# Changing a minibinder against a ribosomal protein acetyltransferase

The target was [ribosomal protein bS18]-alanine N-acetyltransferase from Methylophilaceae.

Target sequence: MRMEDLDTIMAIEQHIYPYPWTRGNFKDALNSGYSAWLLMHNEAIIGYSLMMLVLDEAHLLNLSIAKAYQKQGLGRYLLEYMVEIAKNNQMANMFLEVRPSNLSAIALYENMGFNEMAIRRGYYPAANGREDAVLMGLAL

Starting binder: SLKEYFDELKKEIAAKFDELVAEGHEKGLTAEEVIEKFKEYLKEMRKYNLENVENTDATEEQLNYFFDEMEKLHVVLFKIPFRNQ

Here is the predicted structure of the unmutated complex.
Amino acid sequence: MRMEDLDTIMAIEQHIYPYPWTRGNFKDALNSGYSAWLLMHNEAIIGYSLMMLVLDEAHLLNLSIAKAYQKQGLGRYLLEYMVEIAKNNQMANMFLEVRPSNLSAIALYENMGFNEMAIRRGYYPAANGREDAVLMGLAL
Amino acid sequence: SLKEYFDELKKEIAAKFDELVAEGHEKGLTAEEVIEKFKEYLKEMRKYNLENVENTDATEEQLNYFFDEMEKLHVVLFKIPFRNQ
């Protein structure tokens, strides 16, 4: 992922999320040297993922597939790639936060072997206040 | 053990993170405001642990690295709950 990709990434991000990351969030990630990757189909960006490697922990921060390409196993494909990068960097665990209302993402993470670790009360913005985050972990 | 020492520090830091997220939402603080409170907490926690390093299995270098990494991580994690407020 590079700065020149951000226009396309922002278009996808804003299309698929009610509370998208900002352009500044992606810029900060690239300037901080996060592990940031694209999923390409015929030179088109169709997905992306960012993770942060901290001590022996990989923190999966964003995993996104363009709406037209969803529900085709591409989320799992990209997640498996990110897990392999984390393993190759000698990480002991991967962690993520997910909305409990995001049933498809939870199903993907459970199928990959992630387990619920904790609840972060009111972590996410929501239409009627806040939504909790489920913290999930995968041993690598 | 060294692992147990840092695992306990991680637990304390995680508890403070959750406290500041709740406080920030309750009081309508910005991401920048809660991040600043968290950085001050880590600064005092680092100072205390460095002053007592001889009572631990850690080195000063390991402690400084740990606190730098914890700050880096939690600053990022704070930006998620305070986006689009």

All structures and binding effects here were computed, not measured.

## 1. E69R

The binder's E69, in helix 3, rested against target L55. With E69R applied, predicted binding fell sharply. No reliable pose emerged, so any reason is a guess, but this spot may not tolerate a longer, positively charged side chain.

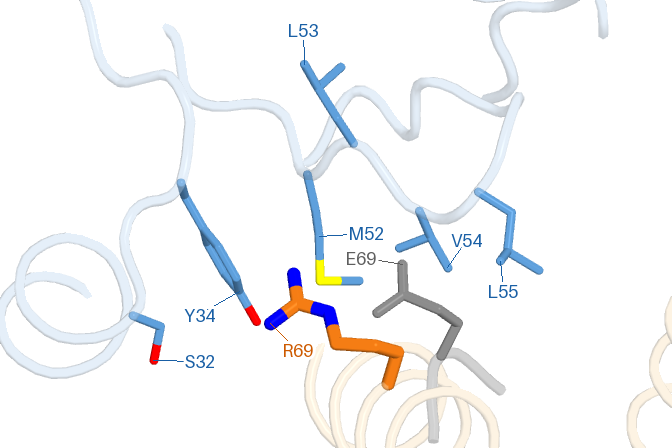
E69R near target M52, V54 and L55, with the old side chain gray, the new one orange and target residues blue. In every panel, a dashed line is a polar contact in that particular model; only those that persist from model to model count as bonds in the text.

## 2. L77V

In helix 3, the binder's L77 hydrogen-bonded through its backbone to target Y123. The predicted call on L77V was a large loss of binding, and the binder could not be placed with confidence. Valine has the same backbone groups, but its branching suits helices less well and may have disturbed their position.

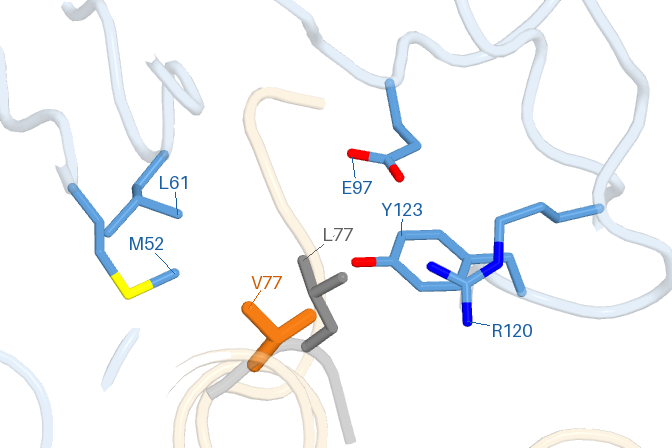
L77V near target L61, E97 and Y123.

## 3. D18E+E69L

The binder's D18, in helix 1, formed a salt bridge with target R120, while E69 touched target L55. This variant was expected to bind much less tightly than the parent. It had no dependable pose, and the effects of lengthening one acid and removing the other could not be separated.

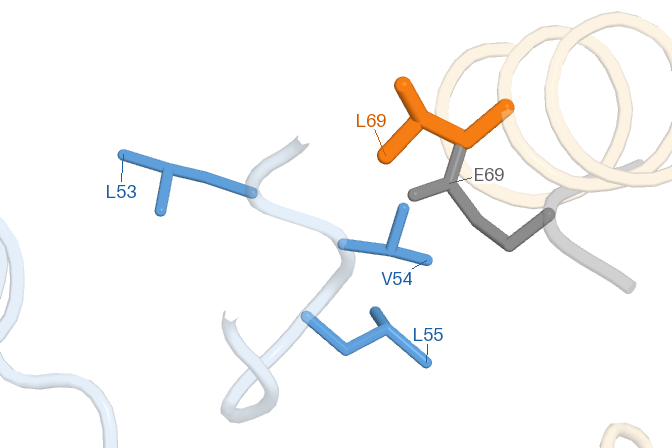
E69L beside target L53, V54 and L55.

## 4. L73Y

The binder's L73, in helix 3, lay against target V54 and H59. In the L73Y variant, the modelled interaction was weakened. Tyrosine also reached target M52, but the binder shifted. Despite new contacts with target L53 and N25, helix 1 lost its salt bridges to target D56 and R120. The ring was probably too bulky for the original fit.

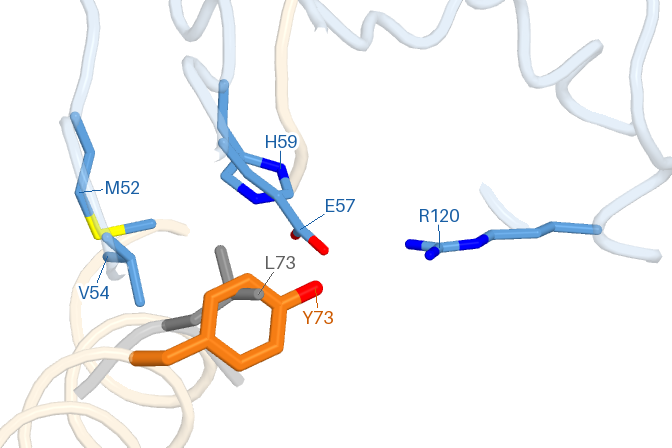
L73Y among target M52, V54 and H59.

## 5. H25D

In helix 1, the binder's H25 touched and hydrogen-bonded to target G122 and R130. H25D was evaluated next and hurt predicted binding. Aspartate made no lasting contact, and binder F17 and M70 lost their hold on target R120 and L55, respectively. Although its charge complements arginine, it may have been too short to replace histidine.

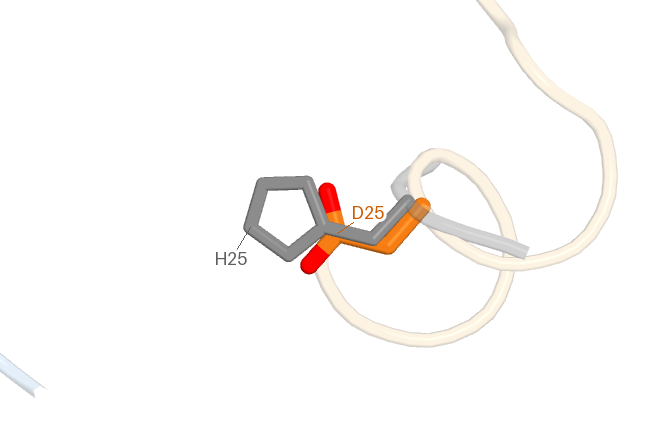
H25D, with the old binder laid onto the new pose and no target residue close enough to draw.

## 6. H74Y

The binder's H74, in helix 3, had no stable contact with the target. H74Y was a predicted improvement and became the parent. Tyrosine made no stable contact either, but binder K10 settled against target E57, I80's backbone hydrogen-bonded to target Y123, and N84 bonded to the backbone of target L60. The benefit was presumably indirect, perhaps through packing within the binder.

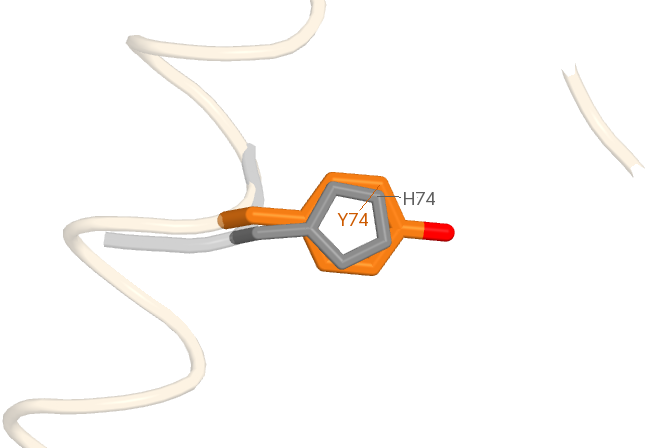
H74Y, with no target residue close enough to draw.

## 7. Q85I

The binder's terminal Q85 nestled among target Y17, Y19, R99 and Y124, with hydrogen bonds to Y19, R99 and N102. Applying Q85I lowered computed binding. Isoleucine only grazed the target, and binder R83 lost its salt bridge to target E97. The glutamine amide had probably helped anchor the tail.

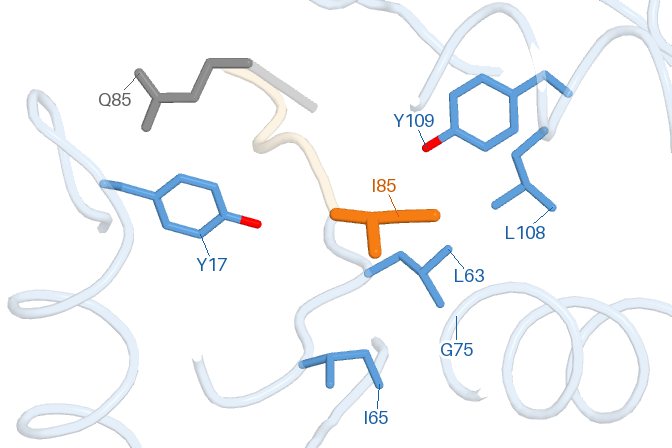
Q85I near target Y17, L63 and I65, with the old binder laid onto the new pose.

## 8. L73N+Q85K

Binder L73 met target V54 and H59, and Q85 hydrogen-bonded to target Y19, R99 and N102. For L73N+Q85K, the prediction was greatly reduced binding, with no trustworthy pose. Losing a hydrophobic contact or bringing lysine near target R99 could each have contributed.

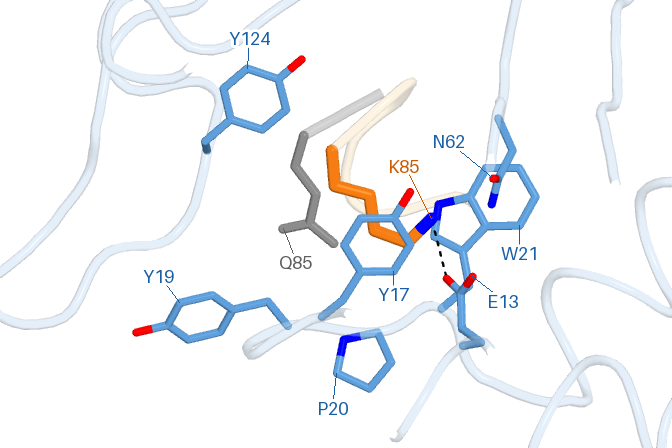
Q85K near target Y17, Y19 and Y124.

## 9. V76A+P81H

In helix 3, binder V76 touched target Y34 and M52, and P81 leaned on target Y123. This variant was expected to bind far more tightly than the parent, and both changes were carried forward.

Alanine kept only the M52 contact, while histidine hydrogen-bonded to target Y123 and lay against Y123 and Y124. The pose shifted: binder E69 gained a hydrogen bond to the backbone of target L55, and R83 to those of Y19 and P20, while I80 and F82 gave up some contacts. A smaller residue at 76 may have allowed reseating while histidine supplied a polar ring, but neither change was tested alone.

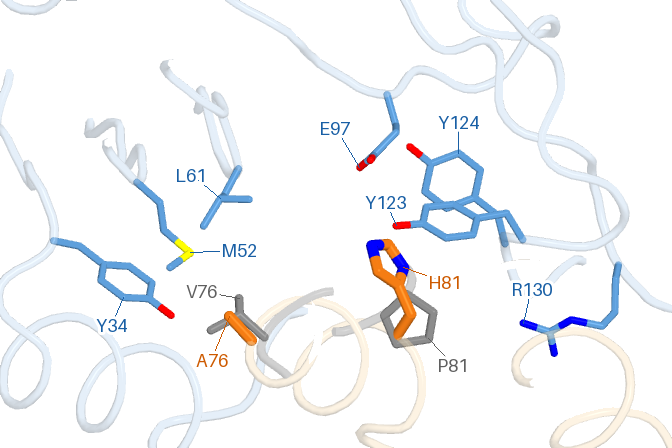
V76A+P81H near target Y34, M52, Y123 and Y124.

## 10. Y74L

The binder's Y74 only brushed target R120. In the Y74L variant, the predicted interaction was greatly weakened. Leucine had no lasting target contact, and binder E69 and H81 lost their hydrogen bonds to target L55 and Y123. This suggested that tyrosine supported the pose in a way hydrophobicity alone could not.

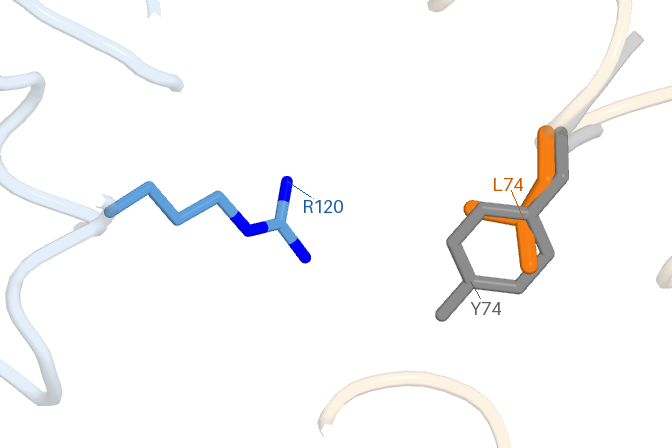
Y74L near target R120.

## 11. Y74N+I80A

Binder Y74 skimmed target R120, and I80, in helix 3, rested on target W21. Together, these changes badly hurt computed binding. Alanine still touched W21 and asparagine made no stable contact, but the binder moved, and its F17 and D18 let go of target R120. Losing tyrosine may have been enough, leaving the effect of I80A unclear.

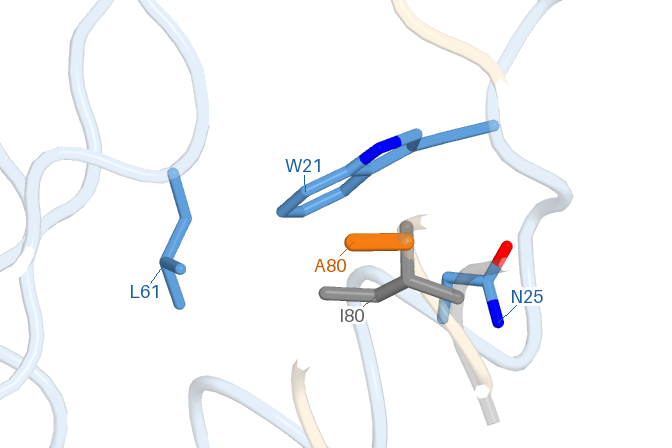
I80A near target W21, N25 and L61.

## 12. E54G+H81P

The binder's loop residue E54 had no persistent target contact, whereas H81 engaged target Y123 and Y124. The pair was a large predicted regression from the parent. Glycine stayed clear of the target, proline scarcely reached Y123 and P125, and the shifted binder lost bonds to target L55 and N25. Removing histidine was the likelier cause, although glycine could have loosened the loop.

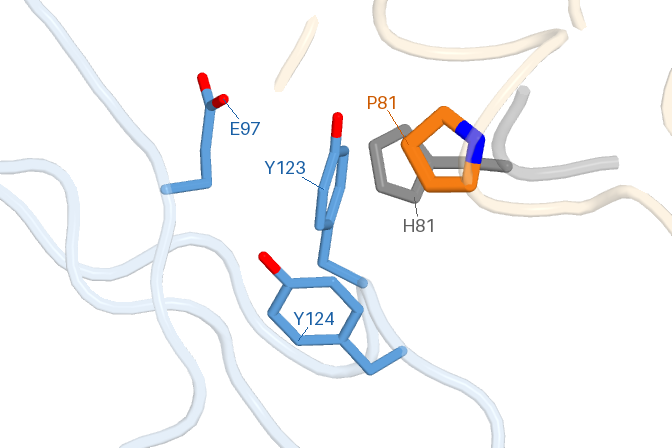
H81P near target E97, Y123 and Y124.

## 13. E69G+L73M

Binder E69 touched target L55 and bonded to its backbone, while L73 sat against target V54 and H59. With both changed, predicted binding went down. Methionine kept leucine's partners and added target M52, but glycine made only glancing contact, and binder M70 left L55. Glycine's missing side chain and poor helix propensity were plausible causes, though not isolated ones.

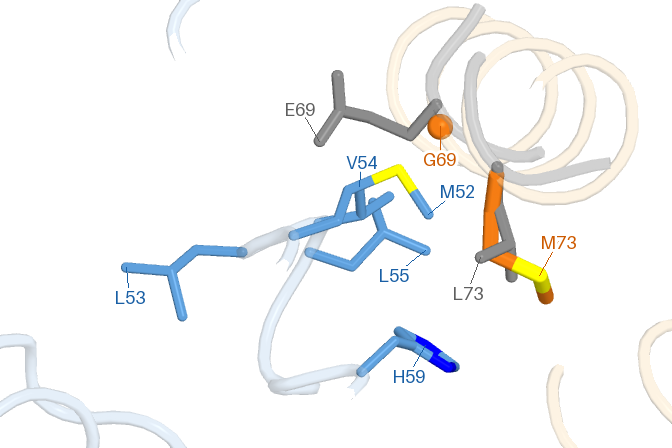
E69G+L73M near target M52, V54, L55 and H59.

## 14. E69D

The parent's E69 hydrogen-bonded to the backbone of target L55. The computed verdict on E69D was reduced binding. Aspartate kept that bond and also touched target V54, yet binder A76 lost target M52, and H81 and R83 lost hydrogen bonds to target Y123 and Y19. Keeping the bond with a shorter side chain may have pulled helix 3 out of position.

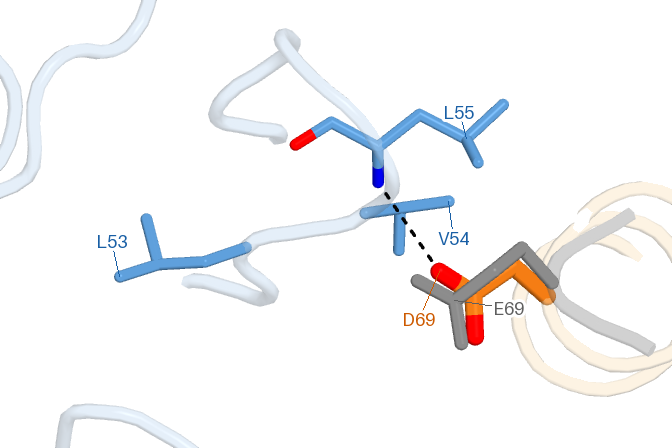
E69D beside target L53, V54 and L55.

## 15. R83L

In the binder's tail, R83 hydrogen-bonded to the backbones of target Y19 and P20 and lay along P20, W21, T22 and N25. R83L was expected to bind far less tightly than the parent. Leucine held no stable contact, probably because it lacked arginine's reach and its hydrogen-bond donors for backbone carbonyls.

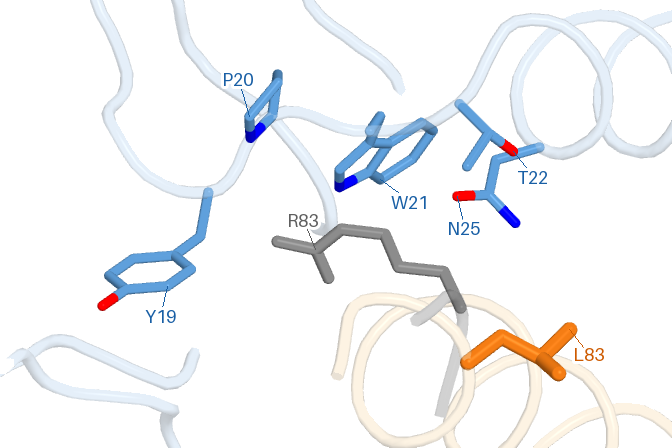
R83L near target Y19, P20, W21, T22 and N25.

## 16. E69Y

The binder's E69 both touched and hydrogen-bonded to target L55. In the E69Y variant, the modelled interaction was much weaker. Tyrosine met target V54 instead, and binder M70, A76 and R83 lost contact with target L55, M52 and P20, respectively. As with the other replacements here, glutamate's combination of length and polarity seemed hard to reproduce.

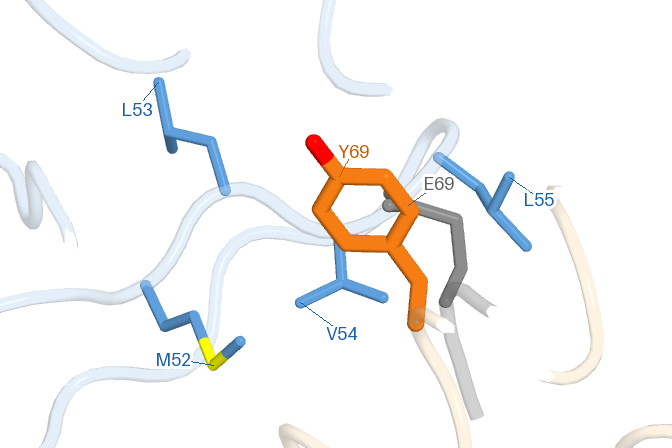
E69Y near target M52, V54 and L55.

## 17. L73R+Y74E

Binder L73 contacted target V54 and H59, and Y74 lightly touched target R120. The paired changes severely hurt predicted binding. Arginine formed a salt bridge with target E57, and glutamate with target R120, but binder F17 lost target R120 and Y123, and E69 lost its bond to target L55. The new charge pairs apparently could not make up for the fit that leucine and tyrosine provided.

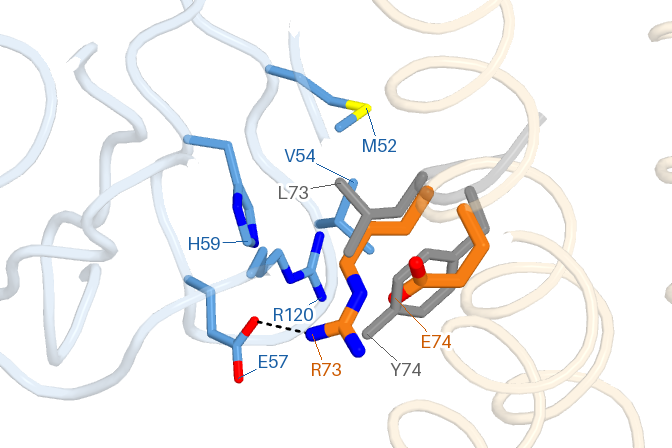
L73R+Y74E near target V54, E57, H59 and R120.

## 18. H25F

The parent's H25 lay against target R130 and hydrogen-bonded to it. H25F was a steep predicted regression. Phenylalanine kept the contact without the bond, and binder H81 and R83 lost hydrogen bonds to target Y123 and Y19. Taken with H25D, this suggested a need for both a ring and hydrogen-bonding ability.

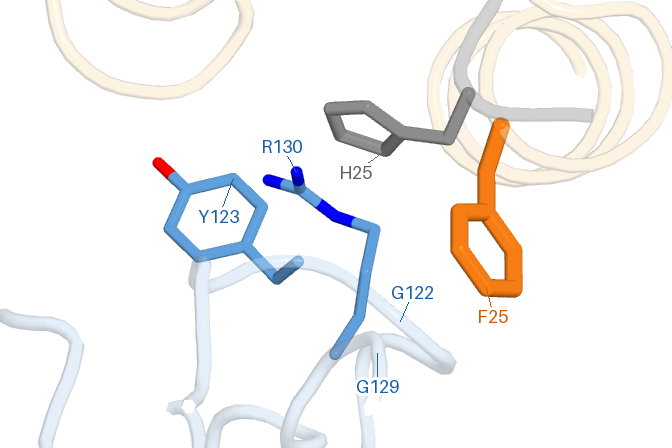
H25F near target G122, Y123 and R130.

## The best design

Variant 9, carrying H74Y+V76A+P81H, was the best overall. It had a confidently modelled interface and was predicted to bind far better than the starting binder.

Final binder: SLKEYFDELKKEIAAKFDELVAEGHEKGLTAEEVIEKFKEYLKEMRKYNLENVENTDATEEQLNYFFDEMEKLYVALFKIHFRNQ

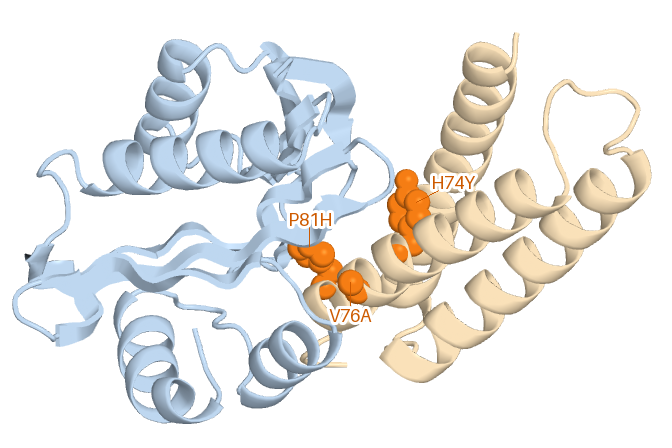
The final complex, with the target pale blue, the binder pale orange and the side chains that differ from the start as orange spheres.

## What this target wants

Along binder helix 3, the predictions favored glutamate at 69 for the backbone of target L55, with Y65, F66 and M70 around that leucine's side chain. They favored leucine at 73 against target V54 and H59, leucine over valine at 77, and tyrosine at 74 despite its minimal target contact. Alanine at 76 and histidine at 81 were favored as a pair, facing target M52 and Y123/Y124, respectively.

In the binder's tail, the predictions preferred arginine at 83 for the backbones of target Y19 and P20, and glutamine at 85, though that was tested only on an earlier parent. In helix 1, they preferred histidine at 25 for target R130, while K10 paired with target E57, and F17 and D18 held target R120.

The changes to avoid, by these predictions, were replacing hydrogen-bonding side chains with purely hydrophobic ones, altering length or charge at 69, and placing bulky or charged residues at 73 or anything smaller than tyrosine at 74. A new local contact seldom paid off when contacts elsewhere along the binder were lost.